Student: The target is a PemK/MazF family toxin from Tractidigestivibacter, perhaps one domain of it: MRPIVIIDERVSAVVAAKVTSAVPQERYLYCELADWQVEGLLRPSRAQVVPLFQVSRADVLRDTPLGTLTERDRVALQAALNAADGQGL
The starting binder, a 71-residue miniprotein, is the first baseline: MKIKYEAMIEEDDGGAVYPEVEAESSDEAIKKAIKILKKLRKNDPKRYKKVELYLFNMEDHTLVYYLDDEQ

This is the structural model for those sequences.
């Protein structure tokens, strides 16, 4: 299973945030997922908002991404993405 | 010309190592990342029994390989 959050869908590719329970790295930016348990994750997890990554649409259709985030986690993630964009990150 | 890739190897308990790999192609980078995982498992088979591996091209942030594996 590949835990990702889809940020933007393009014709041939998907822009996504990697969801991870790994210890945060200084060179990346994250948004903590407050509702990770109800979102189907096994451990406290965070979405990597900088950098985002691309994956082919065909690869996404082969794998099942995580279900829908709760409203508060969607709002927090969007705020983190907006903040990163405003800083040119 | 060599490009940098990052092999994110994540353990089931939240531990992780993120070695960089330089390669001239994604196929070469995949082979190098798999070799790194094999070395980790040889040296510590219990720690790396269940892992996820993400391989990213660091120039364009493309996910070029993913593995979810348990020995």
């Amino acid at each position: 299973m590949r835990p990702i959050v889809i940020i933007d869908e393009r014709v041939s590719a998907v822009v996504a945030a990697k969801v991870t329970s790994a210890v945060p790295q200084e060179r990346y930016l994250y948004c903590e997922l407050a509702d990770w348990q109800v979102e189907g994750l096994l451990r406290p997890s965070r979405a990597q908002v900088v950098p985002l990554f691309q994956v082919s649409r065909a690869d996404v259709l082969r794998d099942t991404p995580l279900g829908t985030l709760t409203e508060r986690d969607r709002v927090a993630l969007q705020a983190a993405l907006n903040a990163a964009d405003g800083q040119g990150l | 010309m060599k490009i940098k890739y990052e092999a994110m190897i994540e353990e089931d308990d939240g531990g992780a190592v993120y070695p960089e790999v330089e390669a001239e192609s994604s196929d070469e980078a995949i082979k190098k990342a798999i070799k790194i995982l094999k070395k980790l498992r040889k040296n510590d088979p219990k720690r790396y029994k269940k892992v996820e591996l993400y391989l990213f091209n660091m120039e364009d942030h493309t996910l070029v390989y993913y593995l979810d594996d348990e020995q």
Where do the two meet?

Tutor: On the target, strand residues Ile4, Lys18 to Thr20, Gln48 and Phe53 to Val55, plus nearby loops that include Met1 to Pro3, Ser21 to Val23, Gln25, Arg27, Tyr28, Arg43, Pro51 and Leu52. On the binder's first strand, Glu6 pairs with target Arg27, Met8 lies against Lys18 and Tyr28, and Glu10 pairs with Lys18. Binder Asp12 pairs with Arg43, while Tyr18 reaches Lys18, Gln25 and Tyr28. From the later strands, binder Tyr54, Phe56, His61, Leu63 and Tyr66 cover target residues from Met1 to Lys18 and Pro51 to Val55. All of this, outcomes included, is a model's computed view of the interface, not a laboratory result.

Student: The first trial puts isoleucine in place of Leu67, on strand 5. Leu67 has no steady target contact. Would this variant outcompete the baseline?

Tutor: Yes, plausibly it would; it is predicted to bind better, and it becomes the baseline. Ile67 still touches nothing on the target, though neighboring Thr62 gains a hydrogen bond to target Gln54. The contacts don't really explain the gain.

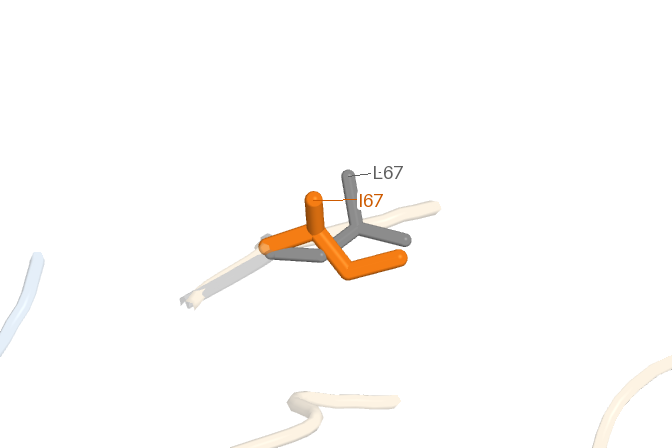
Isoleucine (orange) in place of Leu67 (gray), with no target residue close enough to be drawn. Here and below, any dashes link polar atoms that lie close in one sampled model; the discussion ignores those that don't recur across predictions.

Student: Next come phenylalanine in place of Met8, on strand 1, and leucine in place of His61, on strand 5. Met8 packs against target Lys18 and Tyr28; His61 packs on Pro51 and shares a backbone-to-backbone hydrogen bond with Gln54. Better or worse than the baseline?

Tutor: Far worse, by prediction, so the baseline stays. The model finds no settled placement for this pair, so there are no new contacts to read. Both substitutions add or keep greasy side chains near polar neighbors, which may not help, but the trial can't say which one hurts.

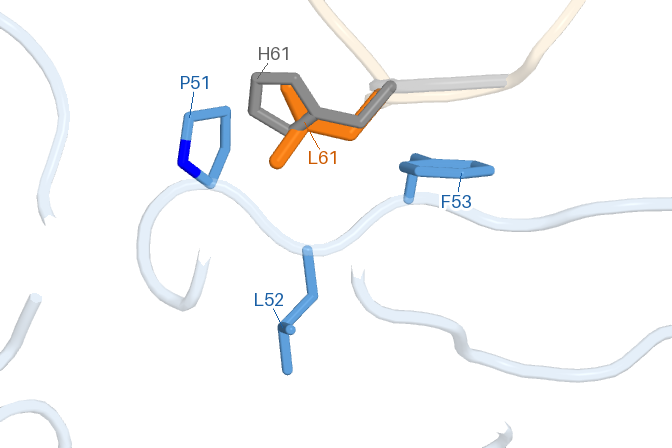
Leucine (orange) in place of His61 (gray), near target Pro51, Leu52 and Phe53 (blue).

Student: The same two positions again: histidine in place of Met8 and asparagine in place of His61. The old contacts are the ones just described. Does predicted binding go down?

Tutor: No, it goes up, and both substitutions are carried forward. His8 now hydrogen-bonds to target Lys18, while Asn61 keeps the packing on Pro51 and the backbone bond with Gln54. Glu6 loses its packing on Tyr28. A polar side chain at position 8 probably suits this charged, polar patch, though the two changes aren't separated.

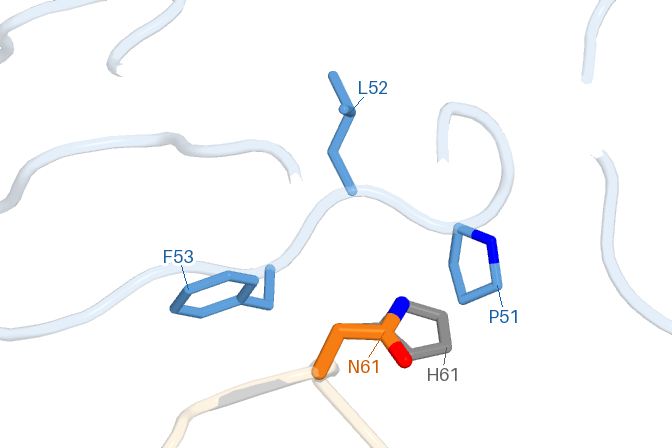
Asparagine (orange) in place of His61 (gray), near target Pro51, Leu52 and Phe53 (blue).

Student: Now arginine in place of His8 and phenylalanine in place of Tyr54, on strand 4. His8 hydrogen-bonds to Lys18, and Tyr54 packs on that same lysine. Which direction does binding move?

Tutor: Downward, and by a large predicted margin; the baseline is unchanged. Again the model settles on no pose. Arginine would bring positive charge toward the target's positive Lys18, a likely source of trouble, but Phe54 can't be cleared.

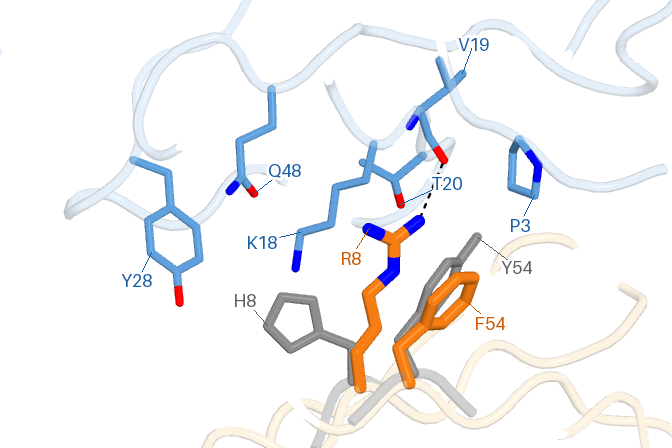
Arginine in place of His8 and phenylalanine in place of Tyr54 (orange), near target Pro3, Lys18, Val19, Thr20, Tyr28 and Gln48 (blue).

Student: Serine in place of Glu6, on strand 1, and valine in place of Leu63, on strand 5. Glu6 has a salt bridge with Arg27 and a hydrogen bond to Tyr28; Leu63 packs on Arg2, Phe53 and Val55 and shares a backbone bond with Gln54. Is the pair tolerated without loss of affinity?

Tutor: No, a large loss is predicted, and neither is kept. Ser6 makes only slight contact with Arg27 and Tyr28. Val63 keeps everything except Arg2. Binder Glu20 picks up a salt bridge with Arg27, but contacts from Glu10, Gly14 and Asp60 disappear. Serine has no charge to offer Arg27, and valine is smaller than leucine; either could contribute.

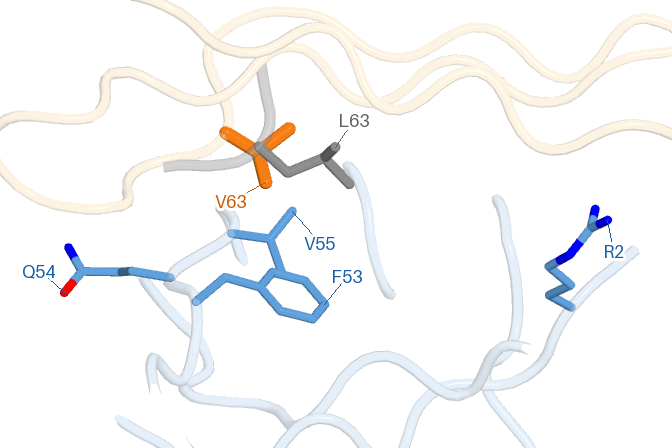
Valine (orange) in place of Leu63 (gray), near target Arg2, Phe53, Gln54 and Val55 (blue).

Student: Threonine in place of Tyr18, in a loop, and tyrosine in place of Phe56, on strand 4. Tyr18 hydrogen-bonds to Lys18 and packs on Gln25 and Tyr28; Phe56 packs on Lys18 and Phe53. Is this a gain-of-affinity combination?

Tutor: No, it is predicted to reduce affinity greatly, so the baseline holds. Thr18 hydrogen-bonds to Arg27 but gives up the old contacts, and Tyr56 keeps only Phe53. Threonine is small and has no ring, which probably leaves Gln25 and Tyr28 less covered. The share due to Tyr56 is unknown.

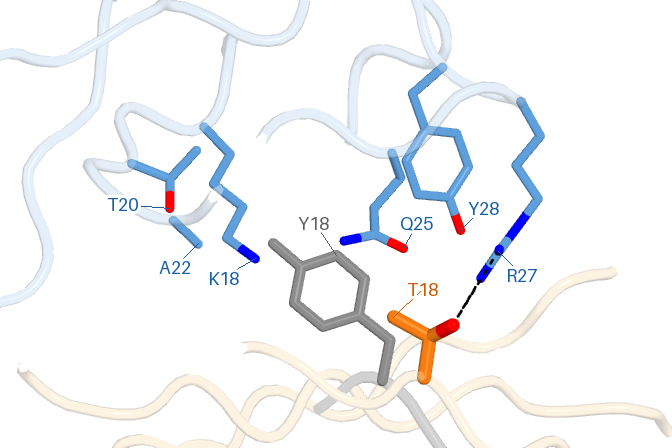
Threonine (orange) in place of Tyr18 (gray), near target Lys18, Thr20, Ala22, Gln25, Arg27 and Tyr28 (blue).

Student: A single substitution: arginine in place of Glu10, on strand 1. Glu10 has a salt bridge with Lys18, a hydrogen bond to Thr20 and packing on Ala22. Would the variant outcompete the baseline?

Tutor: No, plausibly it would lose, and by a lot. Arg10 holds no steady target contact. His8 and Glu11 now pack on Lys18, but Gly14 loses its backbone bond with Val23. The likely reason is charge: arginine and Lys18 are both positive. The baseline keeps Glu10.

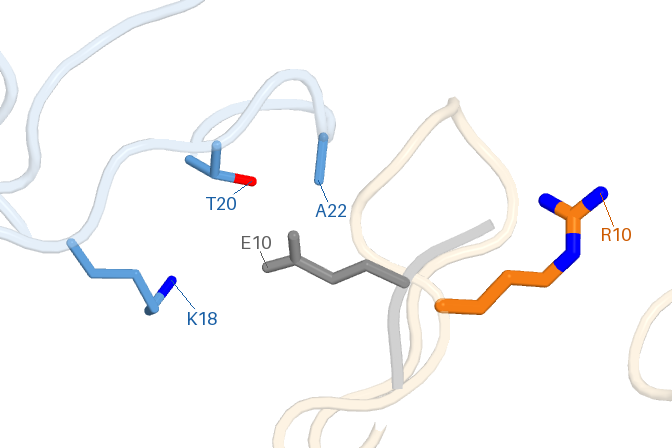
Arginine (orange) in place of Glu10 (gray), near target Lys18, Thr20 and Ala22 (blue).

Student: Serine in place of Asp13 and phenylalanine in place of Met58, both in loops. Asp13 only grazes Arg43, and Met58 has no steady target contact. Better or worse than the baseline?

Tutor: Worse, the model expects, so neither is adopted. The new residues touch nothing steadily. His8 gains contacts with Tyr28 and Asn61 packs on Phe53, while Tyr18 loses its bond to Lys18. Losing a negative charge near Arg43 may matter, but the contacts leave the result mostly unexplained.

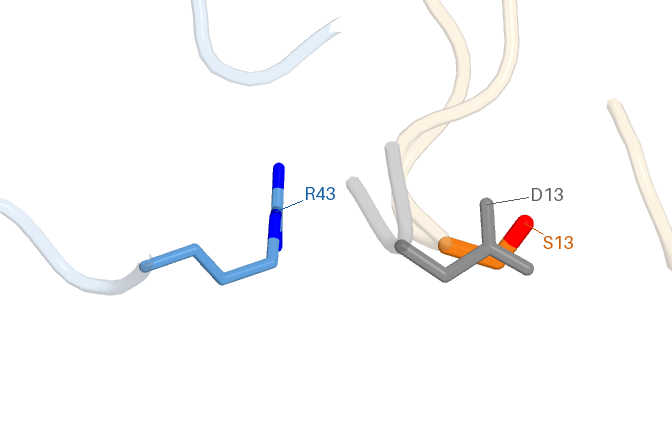
Serine (orange) in place of Asp13 (gray), near target Arg43 (blue).

Student: Lysine in place of Tyr54, alone this time. Tyr54 packs on target Lys18. Does binding go down?

Tutor: Yes, a plain drop is predicted, and Tyr54 stays. Lys54 does form a salt bridge with target Asp63, yet the packing on Lys18 goes, as do contacts from Glu10 and Gly14. Swapping an aromatic ring for a positive chain beside Lys18 is probably a poor trade.

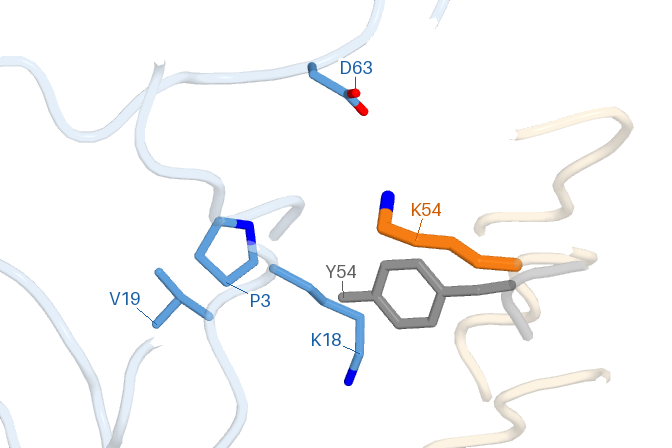
Lysine (orange) in place of Tyr54 (gray), near target Pro3, Lys18, Val19 and Asp63 (blue).

Student: That same lysine at position 54, now with phenylalanine in place of Tyr18. Tyr18 bonds to Lys18 and packs on Gln25 and Tyr28. Which direction does binding move?

Tutor: Downward again, this time far down, with no settled pose. The baseline remains. Since Lys54 alone costs less, Phe18 seems to add to the damage. It differs from tyrosine only by lacking the hydroxyl, so lost polarity is the natural suspect.

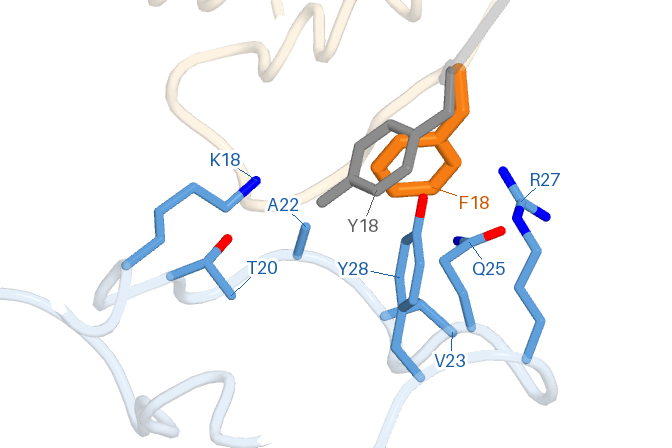
Phenylalanine (orange) in place of Tyr18 (gray), laid onto the earlier design's pose near target Lys18, Thr20, Ala22, Val23, Gln25, Arg27 and Tyr28 (blue).

Student: Leucine in place of Glu10 and threonine in place of Asp68, on strand 5. Glu10 has its contacts with Lys18, Thr20 and Ala22; Asp68 just reaches Met1. Is the pair tolerated?

Tutor: No, much of the affinity is predicted to be lost, and both are dropped. The model gives no dependable pose. Leucine can't answer the charge on Lys18, a plausible cause, though Thr68 changed too.

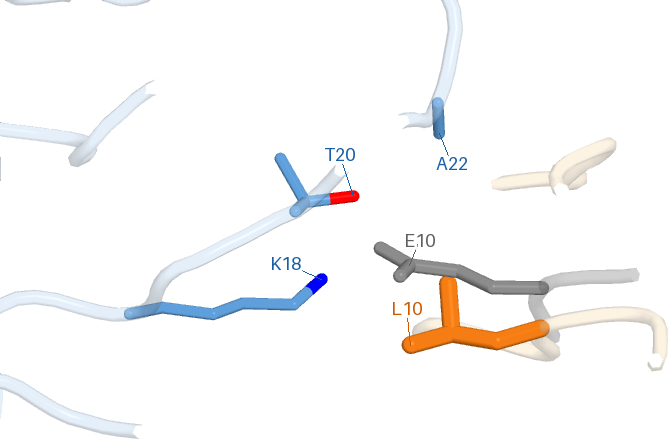
Leucine (orange) in place of Glu10 (gray), near target Lys18, Thr20 and Ala22 (blue).

Student: Asparagine in place of Glu10 and asparagine in place of Gly14, on strand 2. Glu10's contacts are as before; Gly14 shares a backbone bond with Val23. A gain of affinity?

Tutor: No, the pair is predicted to reduce it, so the baseline stands. Neither asparagine holds a steady contact. His8 gains Tyr28, but Asp12 loses its backbone bond to Arg43. Asparagine is polar but uncharged, so it can't replace the salt bridge with Lys18. Asn14's part remains open.

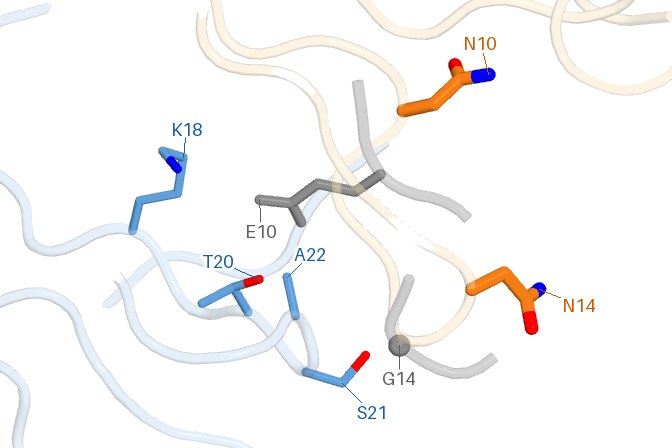
Asparagine (orange) in place of Glu10 and Gly14, near target Lys18, Thr20, Ser21 and Ala22 (blue).

Student: Aspartate in place of Glu10 and histidine in place of Tyr66, on strand 5. Tyr66 hydrogen-bonds to the backbone of Met1 and packs on Arg2. Would this outcompete the baseline, given that Glu10's contacts are with Lys18, Thr20 and Ala22?

Tutor: No, plausibly it would lose, and it isn't carried forward. Asp10 retains all of those contacts, whereas His66 has none that are steady. That points toward the smaller ring at 66 as the weak spot, without proving it.

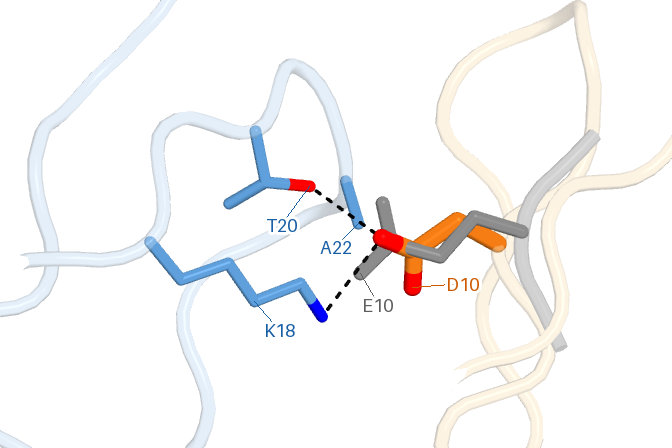
Aspartate (orange) in place of Glu10 (gray), near target Lys18, Thr20 and Ala22 (blue).

Student: Leucine in place of Thr62, on strand 5. Thr62 hydrogen-bonds to Gln54. Better or worse?

Tutor: Neither; the prediction is about the same, and the baseline keeps Thr62. Leu62 packs on Gln54 instead, and binder Glu52 gains a salt bridge with Arg2. Trading a polar contact for a greasy one may simply even out here.

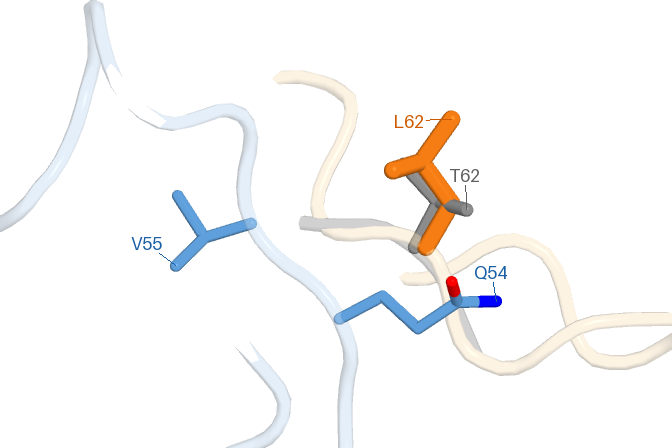
Leucine (orange) in place of Thr62 (gray), near target Gln54 and Val55 (blue).

Student: Lysine in place of Leu63, by itself. Leu63 packs on Arg2, Phe53 and Val55 and shares a backbone bond with Gln54. Does binding go down?

Tutor: Yes, and the predicted drop is large, so Leu63 stays. Lys63 keeps Phe53, Val55 and the backbone bond, and adds a salt bridge with target Asp63, but loses Arg2. A positive charge is probably unwelcome beside Arg2 and the greasy residues.

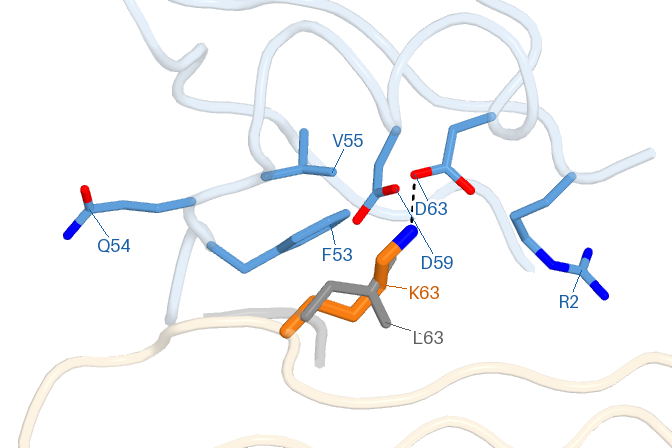
Lysine (orange) in place of Leu63 (gray), near target Arg2, Phe53, Gln54, Val55, Asp59 and Asp63 (blue).

Student: Tryptophan in place of Tyr54 and phenylalanine in place of Tyr66. Tyr54 packs on Lys18; Tyr66 bonds to the backbone of Met1 and packs on Arg2. Which direction?

Tutor: Upward, by prediction, and both join the baseline. Trp54 packs on Arg2, Ile4, Lys18 and Phe53. Phe66 keeps Arg2 but gives up the Met1 bond. His8 gains Tyr28, and Tyr18 loses its bond to Lys18. Tryptophan's larger aromatic surface likely helps, though the pair is credited together.

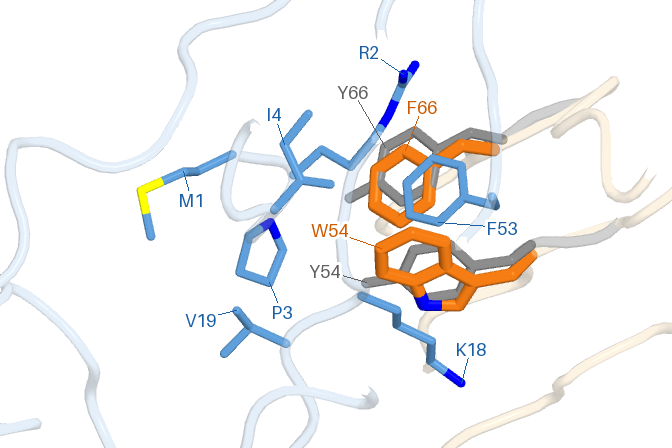
Tryptophan in place of Tyr54 and phenylalanine in place of Tyr66 (orange), near target Met1, Arg2, Pro3, Ile4, Lys18, Val19 and Phe53 (blue).

Student: Isoleucine in place of Lys2 and phenylalanine in place of Tyr48, both in loops and both without steady target contact. Tolerated?

Tutor: Yes, with predicted affinity unchanged, so the baseline isn't replaced. The new residues touch nothing steadily either, which fits a flat result. Tyr18 does lose its packing on Tyr28.

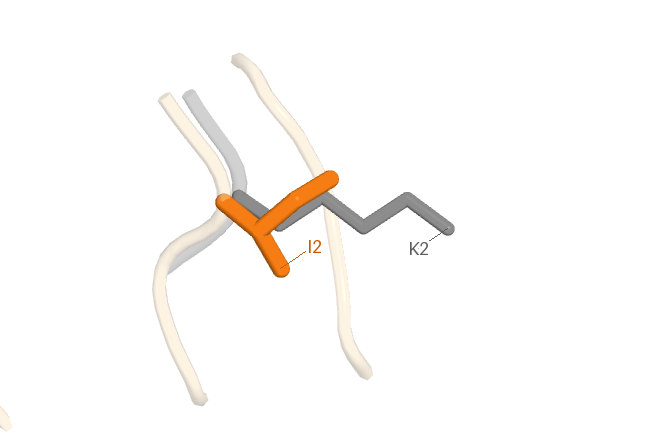
Isoleucine (orange) in place of Lys2 (gray), with no target residue close enough to be drawn.

Student: So which design finishes best?

Tutor: The one carrying His8, Trp54, Asn61, Phe66 and Ile67, predicted to bind far better than the start: MKIKYEAHIEEDDGGAVYPEVEAESSDEAIKKAIKILKKLRKNDPKRYKKVELWLFNMEDNTLVYFIDDEQ

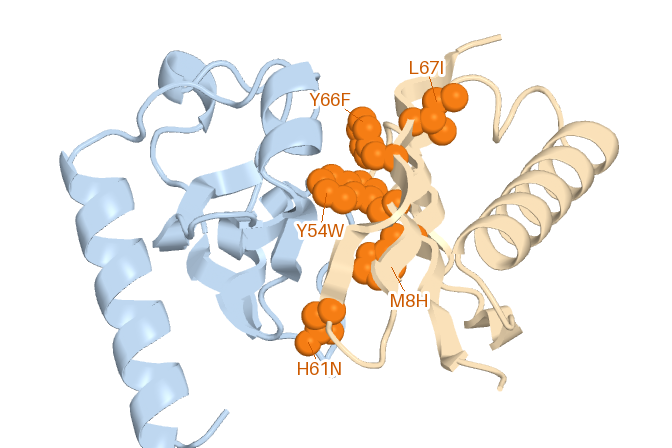
The whole final complex, with the target pale blue, the binder pale orange and the side chains that differ from the start as orange spheres.

Student: What does this target want from a binder, then?

Tutor: The predictions favor negative charge facing its positive residues. Glutamate at position 10, opposite Lys18, is the clearest case: arginine alone is costly, and leucine or asparagine fares badly in pairs. Aspartate keeps the contacts, but its trial is clouded by His66. Glu6 opposite Arg27 looks similar, on thinner evidence.

Position 54 favors a broad aromatic, with tryptophan in the best design and lysine a loss. Position 63 favors leucine; lysine there is harmful, and valine is doubtful because it was only tried beside Ser6. Both lysines gain a salt bridge with Asp63 and still lose, so one new contact doesn't guarantee a better design.

Tyrosine looks best at 18, histidine at 8 and asparagine at 61, the last two judged only in combinations. Position 66 seems to accept phenylalanine, perhaps not histidine. Position 62 takes threonine or leucine equally. Avoid positive charge near Lys18 and Arg2, and remember Ile67: a residue can matter in the predictions without touching the target.